The starting design was a 76-residue helical minibinder whose second and third helices lay against the strands and neighboring loops of its target, a FixH family protein from Methylobacterium.

Target sequence: MGTGVALASSFSRGSSDPYAFELVEREVKQGYGTTILVRLVDERTGKVVPDAVLFISRIDMSPHGMAAMTAPLELQADTMPGYYRFETDLSMEGAWALTLAAKIPGHPNPIQRRLVLQAVP

Starting binder sequence: SREALIERLVDANMPELSRGVPPDEVPRLRNFVRDTLRALYAMADDYGLSRGETELTVRRFLKNMLKAVQAQLRKQ

This is the structural model for those sequences.
């Protein structure tokens, strides 16, 4: 995904759109069964957005030029409102890009972000 | 067509998704599901997802949507 496209996504309709996904931890364990925890925050208030429905989740090694290197993401049912817990299998150490999109009821624009995390030993 | 596919998906899944939902809320739920599927397919096109990846993503969204509706109903 090019810089221009990512920037346009950040400044789509509602260029002051206050919602952002955040990684709770930027470093996770390389291996299978690894947990990734993300939250959706209203940046104006610092509060989580509890009612968004995630509709895209993808992780790949595009930061290393290996976008075809993907991993499964299993969204866990036991997450708190506004949090998204995934179980995944990260086969290689290094940077992985996590692409997420969600729809907030009553808000016309989907919220999408690309987050980069590090898989460490 | 893409819109016809989306409408078929909505029609097929609304009976289960709307179970227990107050009748006056069902149209809003239907519109939300339709709008989200539109966004999903548009994003799949933009990212160049394969047909298989897109179908898996749709299936996961519908499962997550069901869980979200059921969780909301339990709070009430």
């Amino acid at each position: 995904m090019g810089t221009g496209v990512a920037l346009a996504s950040s400044f789509s309709r509602g260029s002051s759109d206050p919602y952002a996904f955040e990684l709770v931890e930027r470093e996770v364990k390389q291996g299978y069964g690894t947990t990734i925890l993300v939250r959706l925050v209203d940046e104006r208030t610092g509060k989580v957005v509890p009612d968004a429905v995630l509709f895209i989740s993808r992780i790949d090694m595009s930061p290393h030029g290996m976008a075809a290197m993907t991993a499964p993401l299993e969204l866990q049912a036991d997450t708190m409102p506004g949090y998204y817990r995934f179980e995944t299998d990260l086969s290689m150490e290094g940077a992985w890009a996590l692409t997420l999109a969600a729809k907030i009821p009553g808000h016309p624009n989907p919220i999408q972000r690309r987050l980069v995390l590090q898989a460490v030993p | 067509s893409r819109e016809a596919l989306i409408e078929r998906l909505v029609d097929a899944n609304m009976p289960e998704l709307s179970r227990g939902v107050p009748p006056d809320e069902v149209p809003r739920l239907r519109n939300f599901v339709r709008d989200t599927l539109r966004a999903l397919y548009a994003m799949a096109d933009d990212y160049g997802l394969s047909r298989g990846e897109t179908e898996l993503t749709v299936r996961r969204f519908l499962k997550n949507m069901l869980k979200a509706v059921q969780a909301q109903l339990r709070k009430q």

On the binder's second helix, T36, A39, L40 and M43 gathered around target F55. Binder F32 rested on target V53, K103 and P105 at one end of this patch, and binder Y47 met target T99 at the other. From the third helix, F61 touched target V53 and F55, M65 touched target V53, T57 sat against target I56, and E53 formed a salt bridge with target R58.

All structures and binding effects described here were computed with a model, and none was measured. Each variant was built on the best design so far, called the reference, and its mutations were carried forward only if it ranked higher.

## Variant 1: L40W

L40W ranked lower than the starting design. The binder's leucine had rested on target F55, and with tryptophan in its place the model found no reliable arrangement of the complex. A large, rigid double ring may be hard to fit among the other side chains surrounding F55.

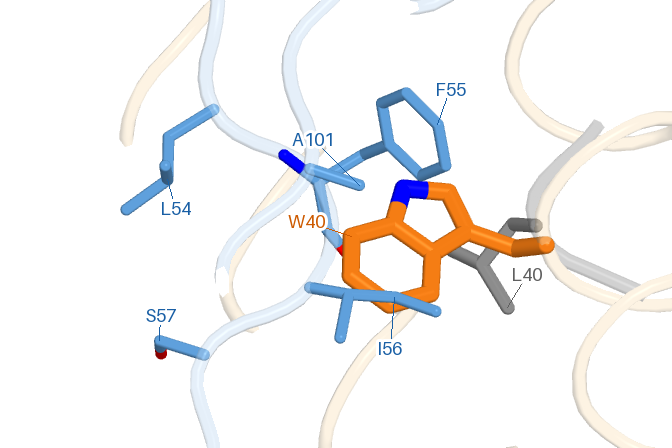
L40W laid onto the reference pose near target F55 and I56, with the old side chain in gray, the new one in orange and target residues in blue. Only one of the repeated predictions is pictured each time, with dashes for its possible hydrogen bonds; the text goes by what most predictions agree on, which may be fewer bonds.

## Variant 2: A39W

A39W reduced predicted binding. Alanine's methyl group had touched target F55 and P110, whereas the tryptophan variant could not be placed with confidence. Where a side chain this short already reaches the target, there is probably little room for a big one.

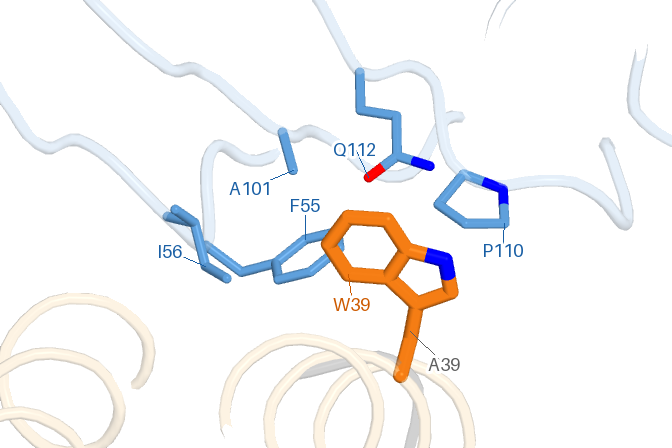
A39W overlaid on the reference pose, beside target F55, P110 and Q112.

## Variant 3: A39Y

With A39Y, the design was predicted to bind more weakly. No dependable pose emerged to show whether tyrosine could take over alanine's contacts with target F55 and P110. Although smaller than tryptophan, it plausibly posed the same problem of bulk.

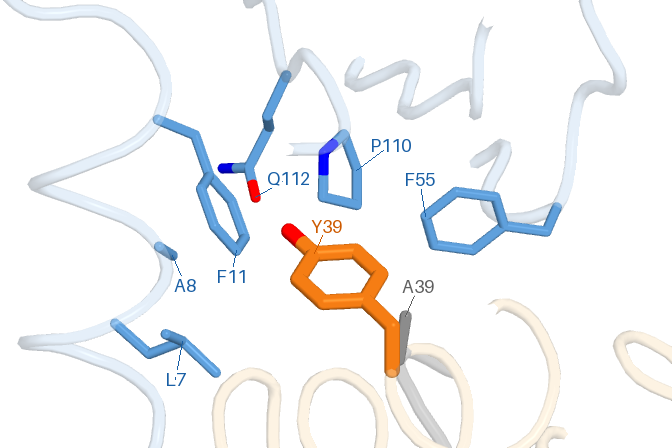
A39Y with target residues including F55, P110 and Q112.

## Variant 4: G52A and L56R

Together, G52A and L56R gave a poorer predicted binder. Neither original residue, both on the binder's third helix, had been in steady contact with the target, and the variant's placement was uncertain. The contacts did not explain the loss, and neither mutation could be singled out.

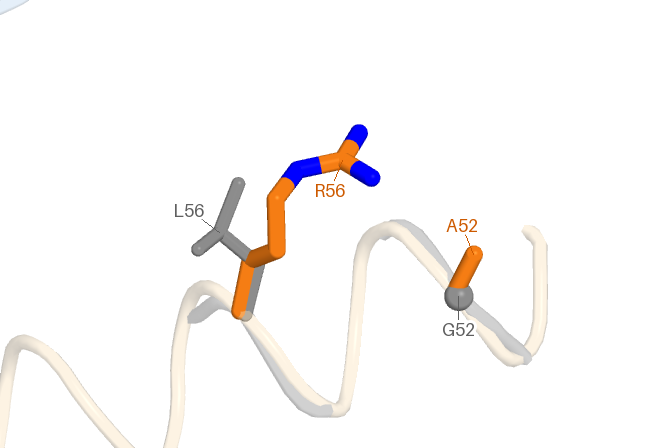
G52A and L56R laid onto the reference pose, with no target residue near enough to draw.

## Variant 5: A39G and L40F

The combination of A39G and L40F ranked below the reference. Both original side chains had touched target F55, and the new complex had no well-defined pose. Glycine removes a methyl group and tends to loosen a helix, while phenylalanine adds bulk, so either could have contributed.

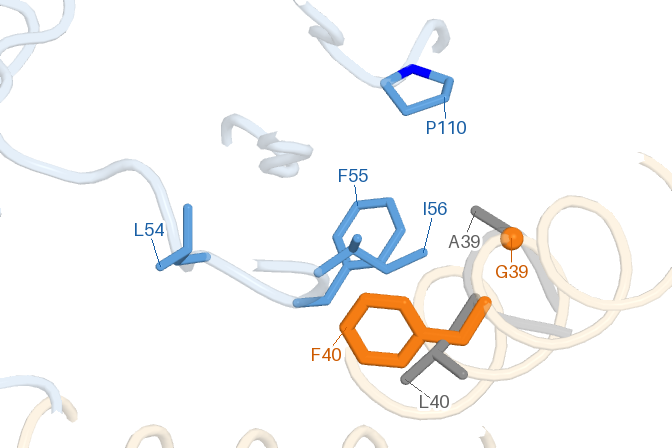
A39G and L40F superimposed on the reference pose, near target L54, F55, I56 and P110.

## Variant 6: A39E

Predicted binding fell with A39E, and the model did not settle on a docked position. Alanine had faced the nonpolar rings of target F55 and P110, a likely poor setting for a longer side chain whose charge prefers water.

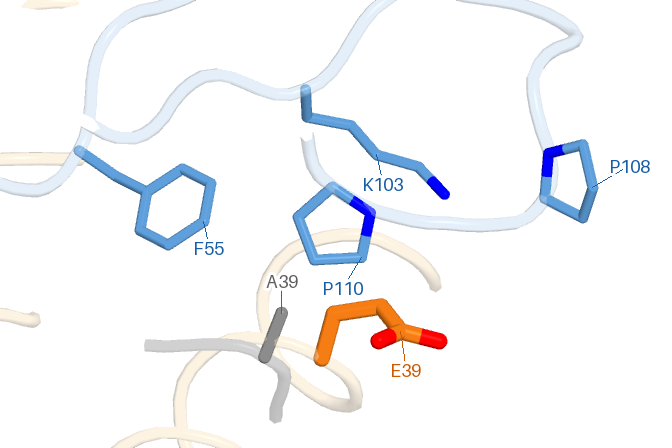
A39E among target F55, K103, P108 and P110.

## Variant 7: E53F

E53F was predicted to weaken binding. The glutamate, on the binder's third helix, had paired with the positive charge of target R58. Phenylalanine cannot form that salt bridge, which may account for the result, though there was no trustworthy pose to inspect.

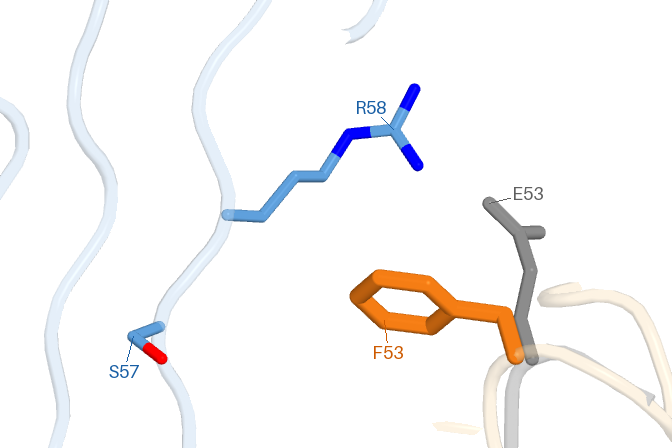
E53F laid onto the reference pose, next to target S57 and R58.

## Variant 8: N64V

The N64V variant ranked lower. This third-helix asparagine had only grazed target L54 and L75, and the valine version had no clear placement. Such light contact explained little, although valine lacks asparagine's hydrogen-bonding amide, which might have mattered here.

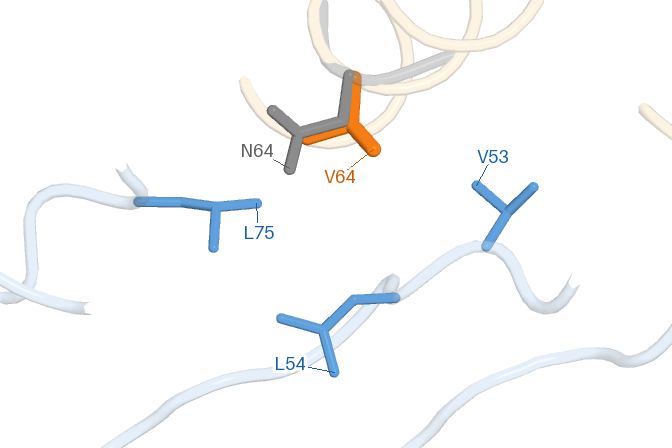
N64V overlaid on the reference pose, near target V53, L54 and L75.

## Variant 9: E53K

Reversing a charge with E53K made a poorer predicted binder, with an uncertain pose. Lysine would put a positive charge near target R58, where glutamate had supplied a negative one. Taken with E53F, this suggested that the salt bridge was worth keeping.

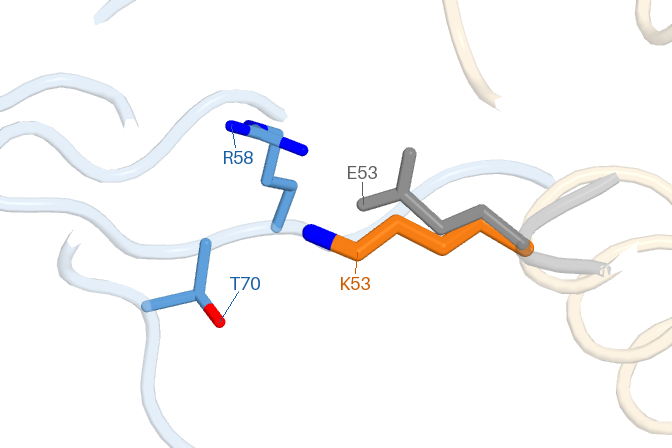
E53K superimposed on the reference pose, with target R58 and T70.

## Variant 10: L40H

L40H lowered predicted binding and left the binder without a reliable position on the target. Leucine had offered target F55 a flexible, nonpolar surface. Histidine's flat, polar ring was probably a worse match in both shape and chemistry.

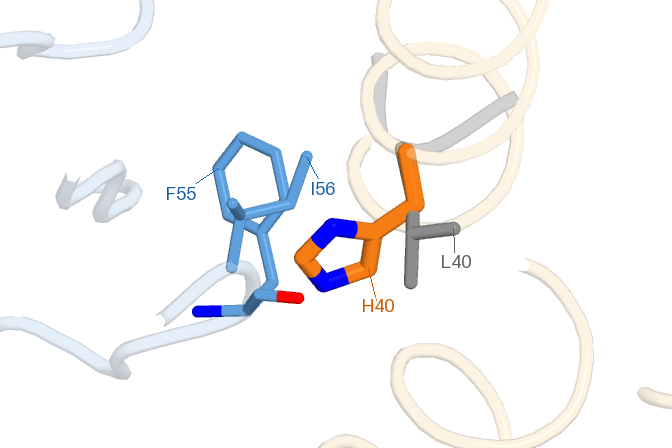
L40H laid onto the reference pose, beside target F55 and I56.

## Variant 11: F32V

Shrinking a second-helix side chain with F32V gave a lower-ranked design. The phenylalanine had spanned target V53, K103 and P105. The new pose was too uncertain to read, but valine seemed too short to cover the same surface.

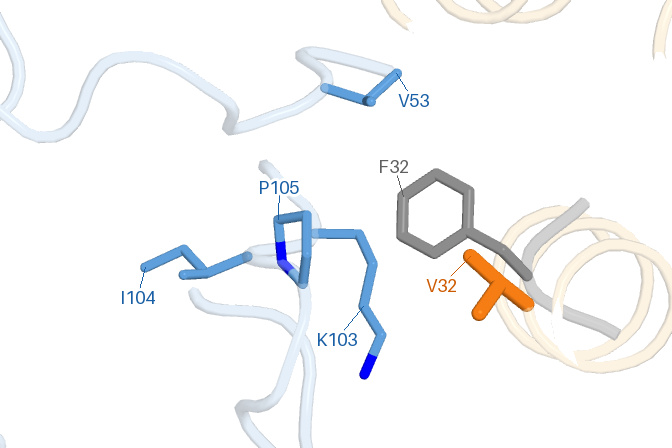
F32V with target V53, K103, I104 and P105.

## Variant 12: T36V and N64F

The variant carrying T36V and N64F was predicted to bind more weakly, so the starting design remained the reference. Binder T36 had lain against target F55 and K103, while binder N64 had brushed target L54 and L75. Both mutations removed a polar group, but their effects could not be separated, and the model offered no firm pose.

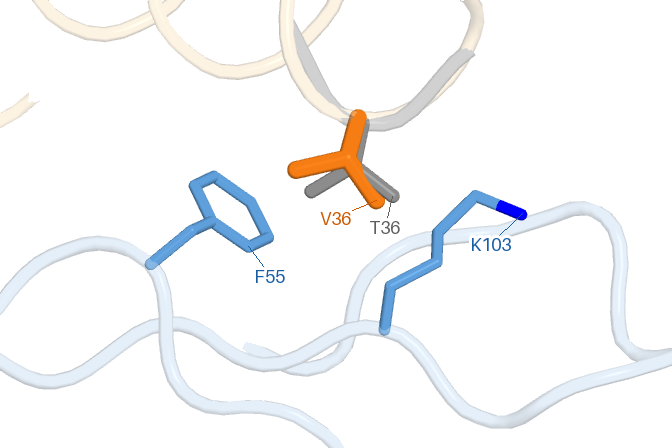
The T36V mutation of this pair, overlaid on the reference pose near target F55 and K103.

## Variant 13: T57D

T57D greatly improved predicted binding and became the new reference. On the binder's third helix, threonine had leaned on target I56, whereas aspartate formed a salt bridge with target R58. Trading a small packing contact for a charge pair suggested that this position was better used for a polar interaction.

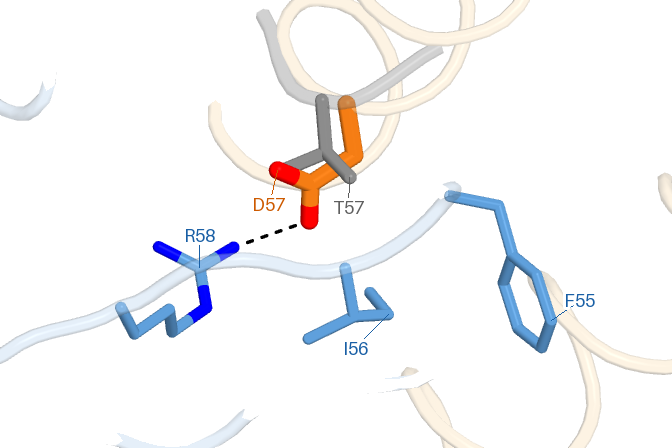
T57D with target F55, I56 and R58.

## Variant 14: L40F

Added to the T57D reference, L40F ranked far lower. Leucine had touched target F55, and phenylalanine touched both F55 and I56, so the contacts alone did not account for the drop. Since tryptophan and histidine had also fared poorly, a reasonable inference was that rings fit this spot less well than leucine, even when they reached more of the target.

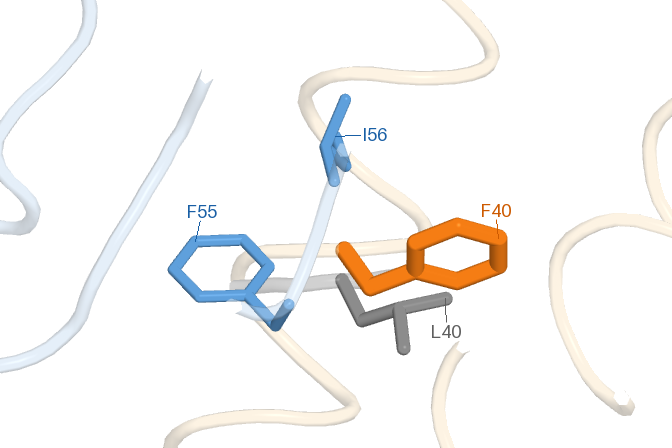
L40F against target F55 and I56.

## Variant 15: N64G

N64G sharply reduced predicted binding. In the T57D reference, binder N64 made a hydrogen bond to the backbone of target L54, and the glycine variant could not be docked reliably. Glycine may have loosened the helix, but loss of the amide was an explanation that also fitted the earlier valine and phenylalanine replacements.

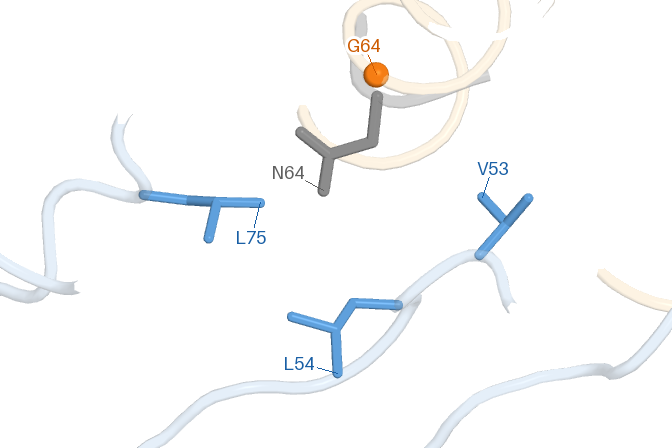
N64G laid onto the reference pose, near target V53, L54 and L75.

## Variant 16: D57N

With D57N, the binder was predicted to bind much more tightly, and this variant took over as the reference. Aspartate's salt bridge to target R58 gave way to a hydrogen bond from asparagine to the backbone of target S57. The pose shifted, and binder A39 lost contact with target P110.

Asparagine is about the size of aspartate, but its amide can donate hydrogen bonds as well as accept them. That may have suited the backbone of this target strand better than a charge did.

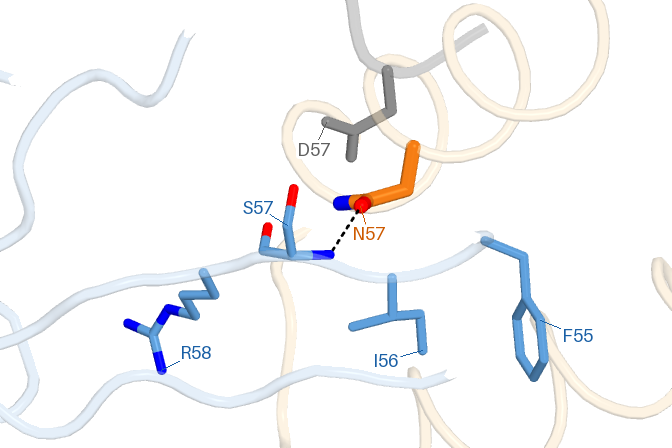
D57N with target F55, I56, S57 and R58.

## Variant 17: M43I and Q72E

M43I with Q72E left predicted binding essentially unchanged, and neither was kept. Binder M43 had contacted target F55, A101 and Q112. Isoleucine retained F55 and Q112 while exchanging A101 for I56 and P110, and binder A39 regained its contact with target P110. Binder position 72 had no lasting target contact before or after. The result was consistent with some tolerance for different hydrophobic shapes at position 43, although the mutations could have offset each other.

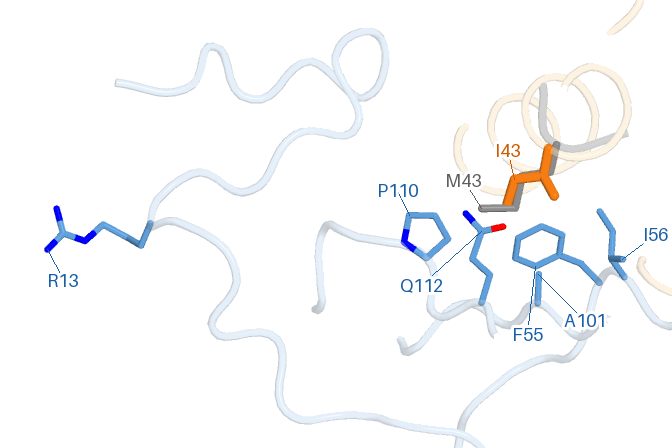
The M43I mutation of this pair, among target F55, I56, A101, P110 and Q112.

## Variant 18: N57V

N57V produced a much poorer predicted binder, with no convincing pose. Valine's side chain cannot reproduce asparagine's hydrogen bond to the backbone of target S57. It also branches close to the main chain, like the original threonine, so the series pointed to a preference for a polar group that reaches a little farther out.

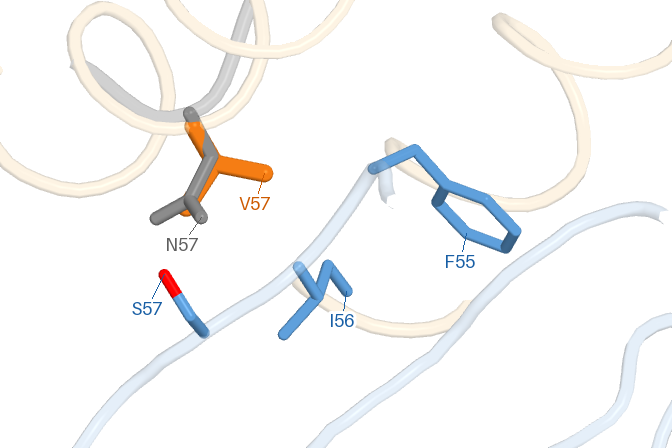
N57V superimposed on the reference pose, beside target F55, I56 and S57.

## Variant 19: Y47M and A68Y

Y47M and A68Y together ranked higher than the N57 reference, and both were carried forward. Binder Y47 had touched target I56 and T99 and made a hydrogen bond to target Q112. Methionine gave up that bond, kept I56 and T99, and reached target R58. On the third helix, A68 had made no steady contact, but the larger tyrosine lay against target D51, V53 and P105.

The pose shifted as well. Binder F32 picked up target I104 and binder R60 came to rest on target L73, while binder M43 lost target F55. The added coverage from Y68 was a plausible source of the gain, but so was the flexible fit of M47, and neither was tested alone.

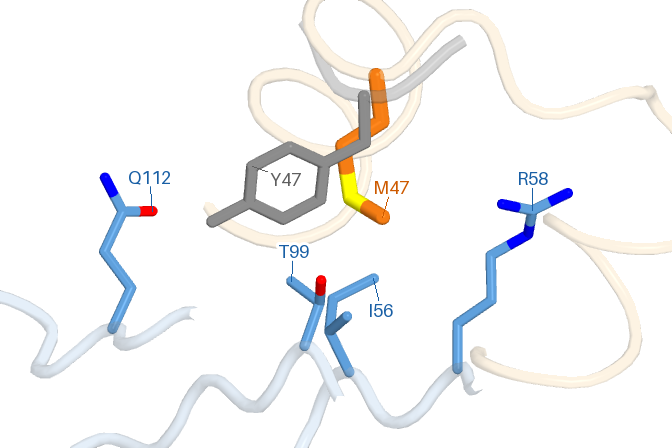
The Y47M mutation of this pair, with target I56, R58, T99 and Q112.

## The final design

Variant 19 was the best design overall and ranked far above the start, from which it differed by Y47M, T57N and A68Y. Its interface was predicted with confidence.

Final binder sequence: SREALIERLVDANMPELSRGVPPDEVPRLRNFVRDTLRALYAMADDMGLSRGETELNVRRFLKNMLKYVQAQLRKQ

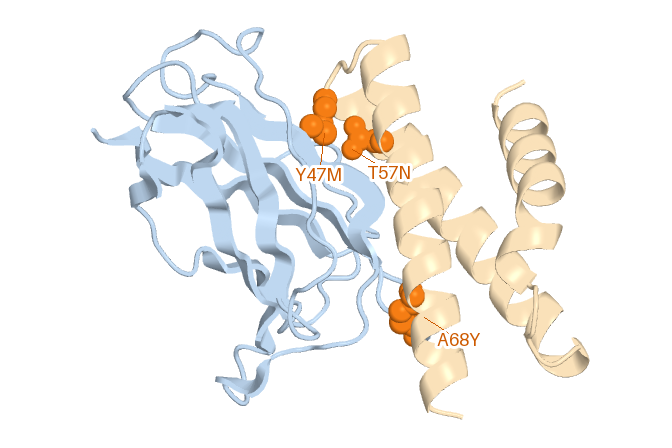
The whole final complex, with the target in pale blue, the binder in pale orange and the side chains changed by Y47M, T57N and A68Y as orange spheres.

## What this target wants from a binder

The predictions favored a largely hydrophobic face over target V53, F55 and I56. At its center, binder position 39 did best as a small alanine and position 40 as leucine, while position 32 preferred a broad phenylalanine to valine. Binder T36, M43, F61 and M65 completed the face, though none was varied alone. M47 and Y68, at opposite ends, were favored as a pair.

Alongside that face, the predictions favored polar side chains from the third helix that could reach the target's backbone. The clearest case was asparagine at binder position 57, bonded to target S57, with aspartate the next best tried. Binder N64 played a similar role at target L54, and the untested binder R60 did so at target L73. An acidic residue at binder position 53 suited target R58.

The changes to avoid, by these predictions, were bulk or negative charge at binder position 39, rings at 40, a short side chain at 32, loss of the acid at 53, and side chains unable to hydrogen-bond at 57 and 64.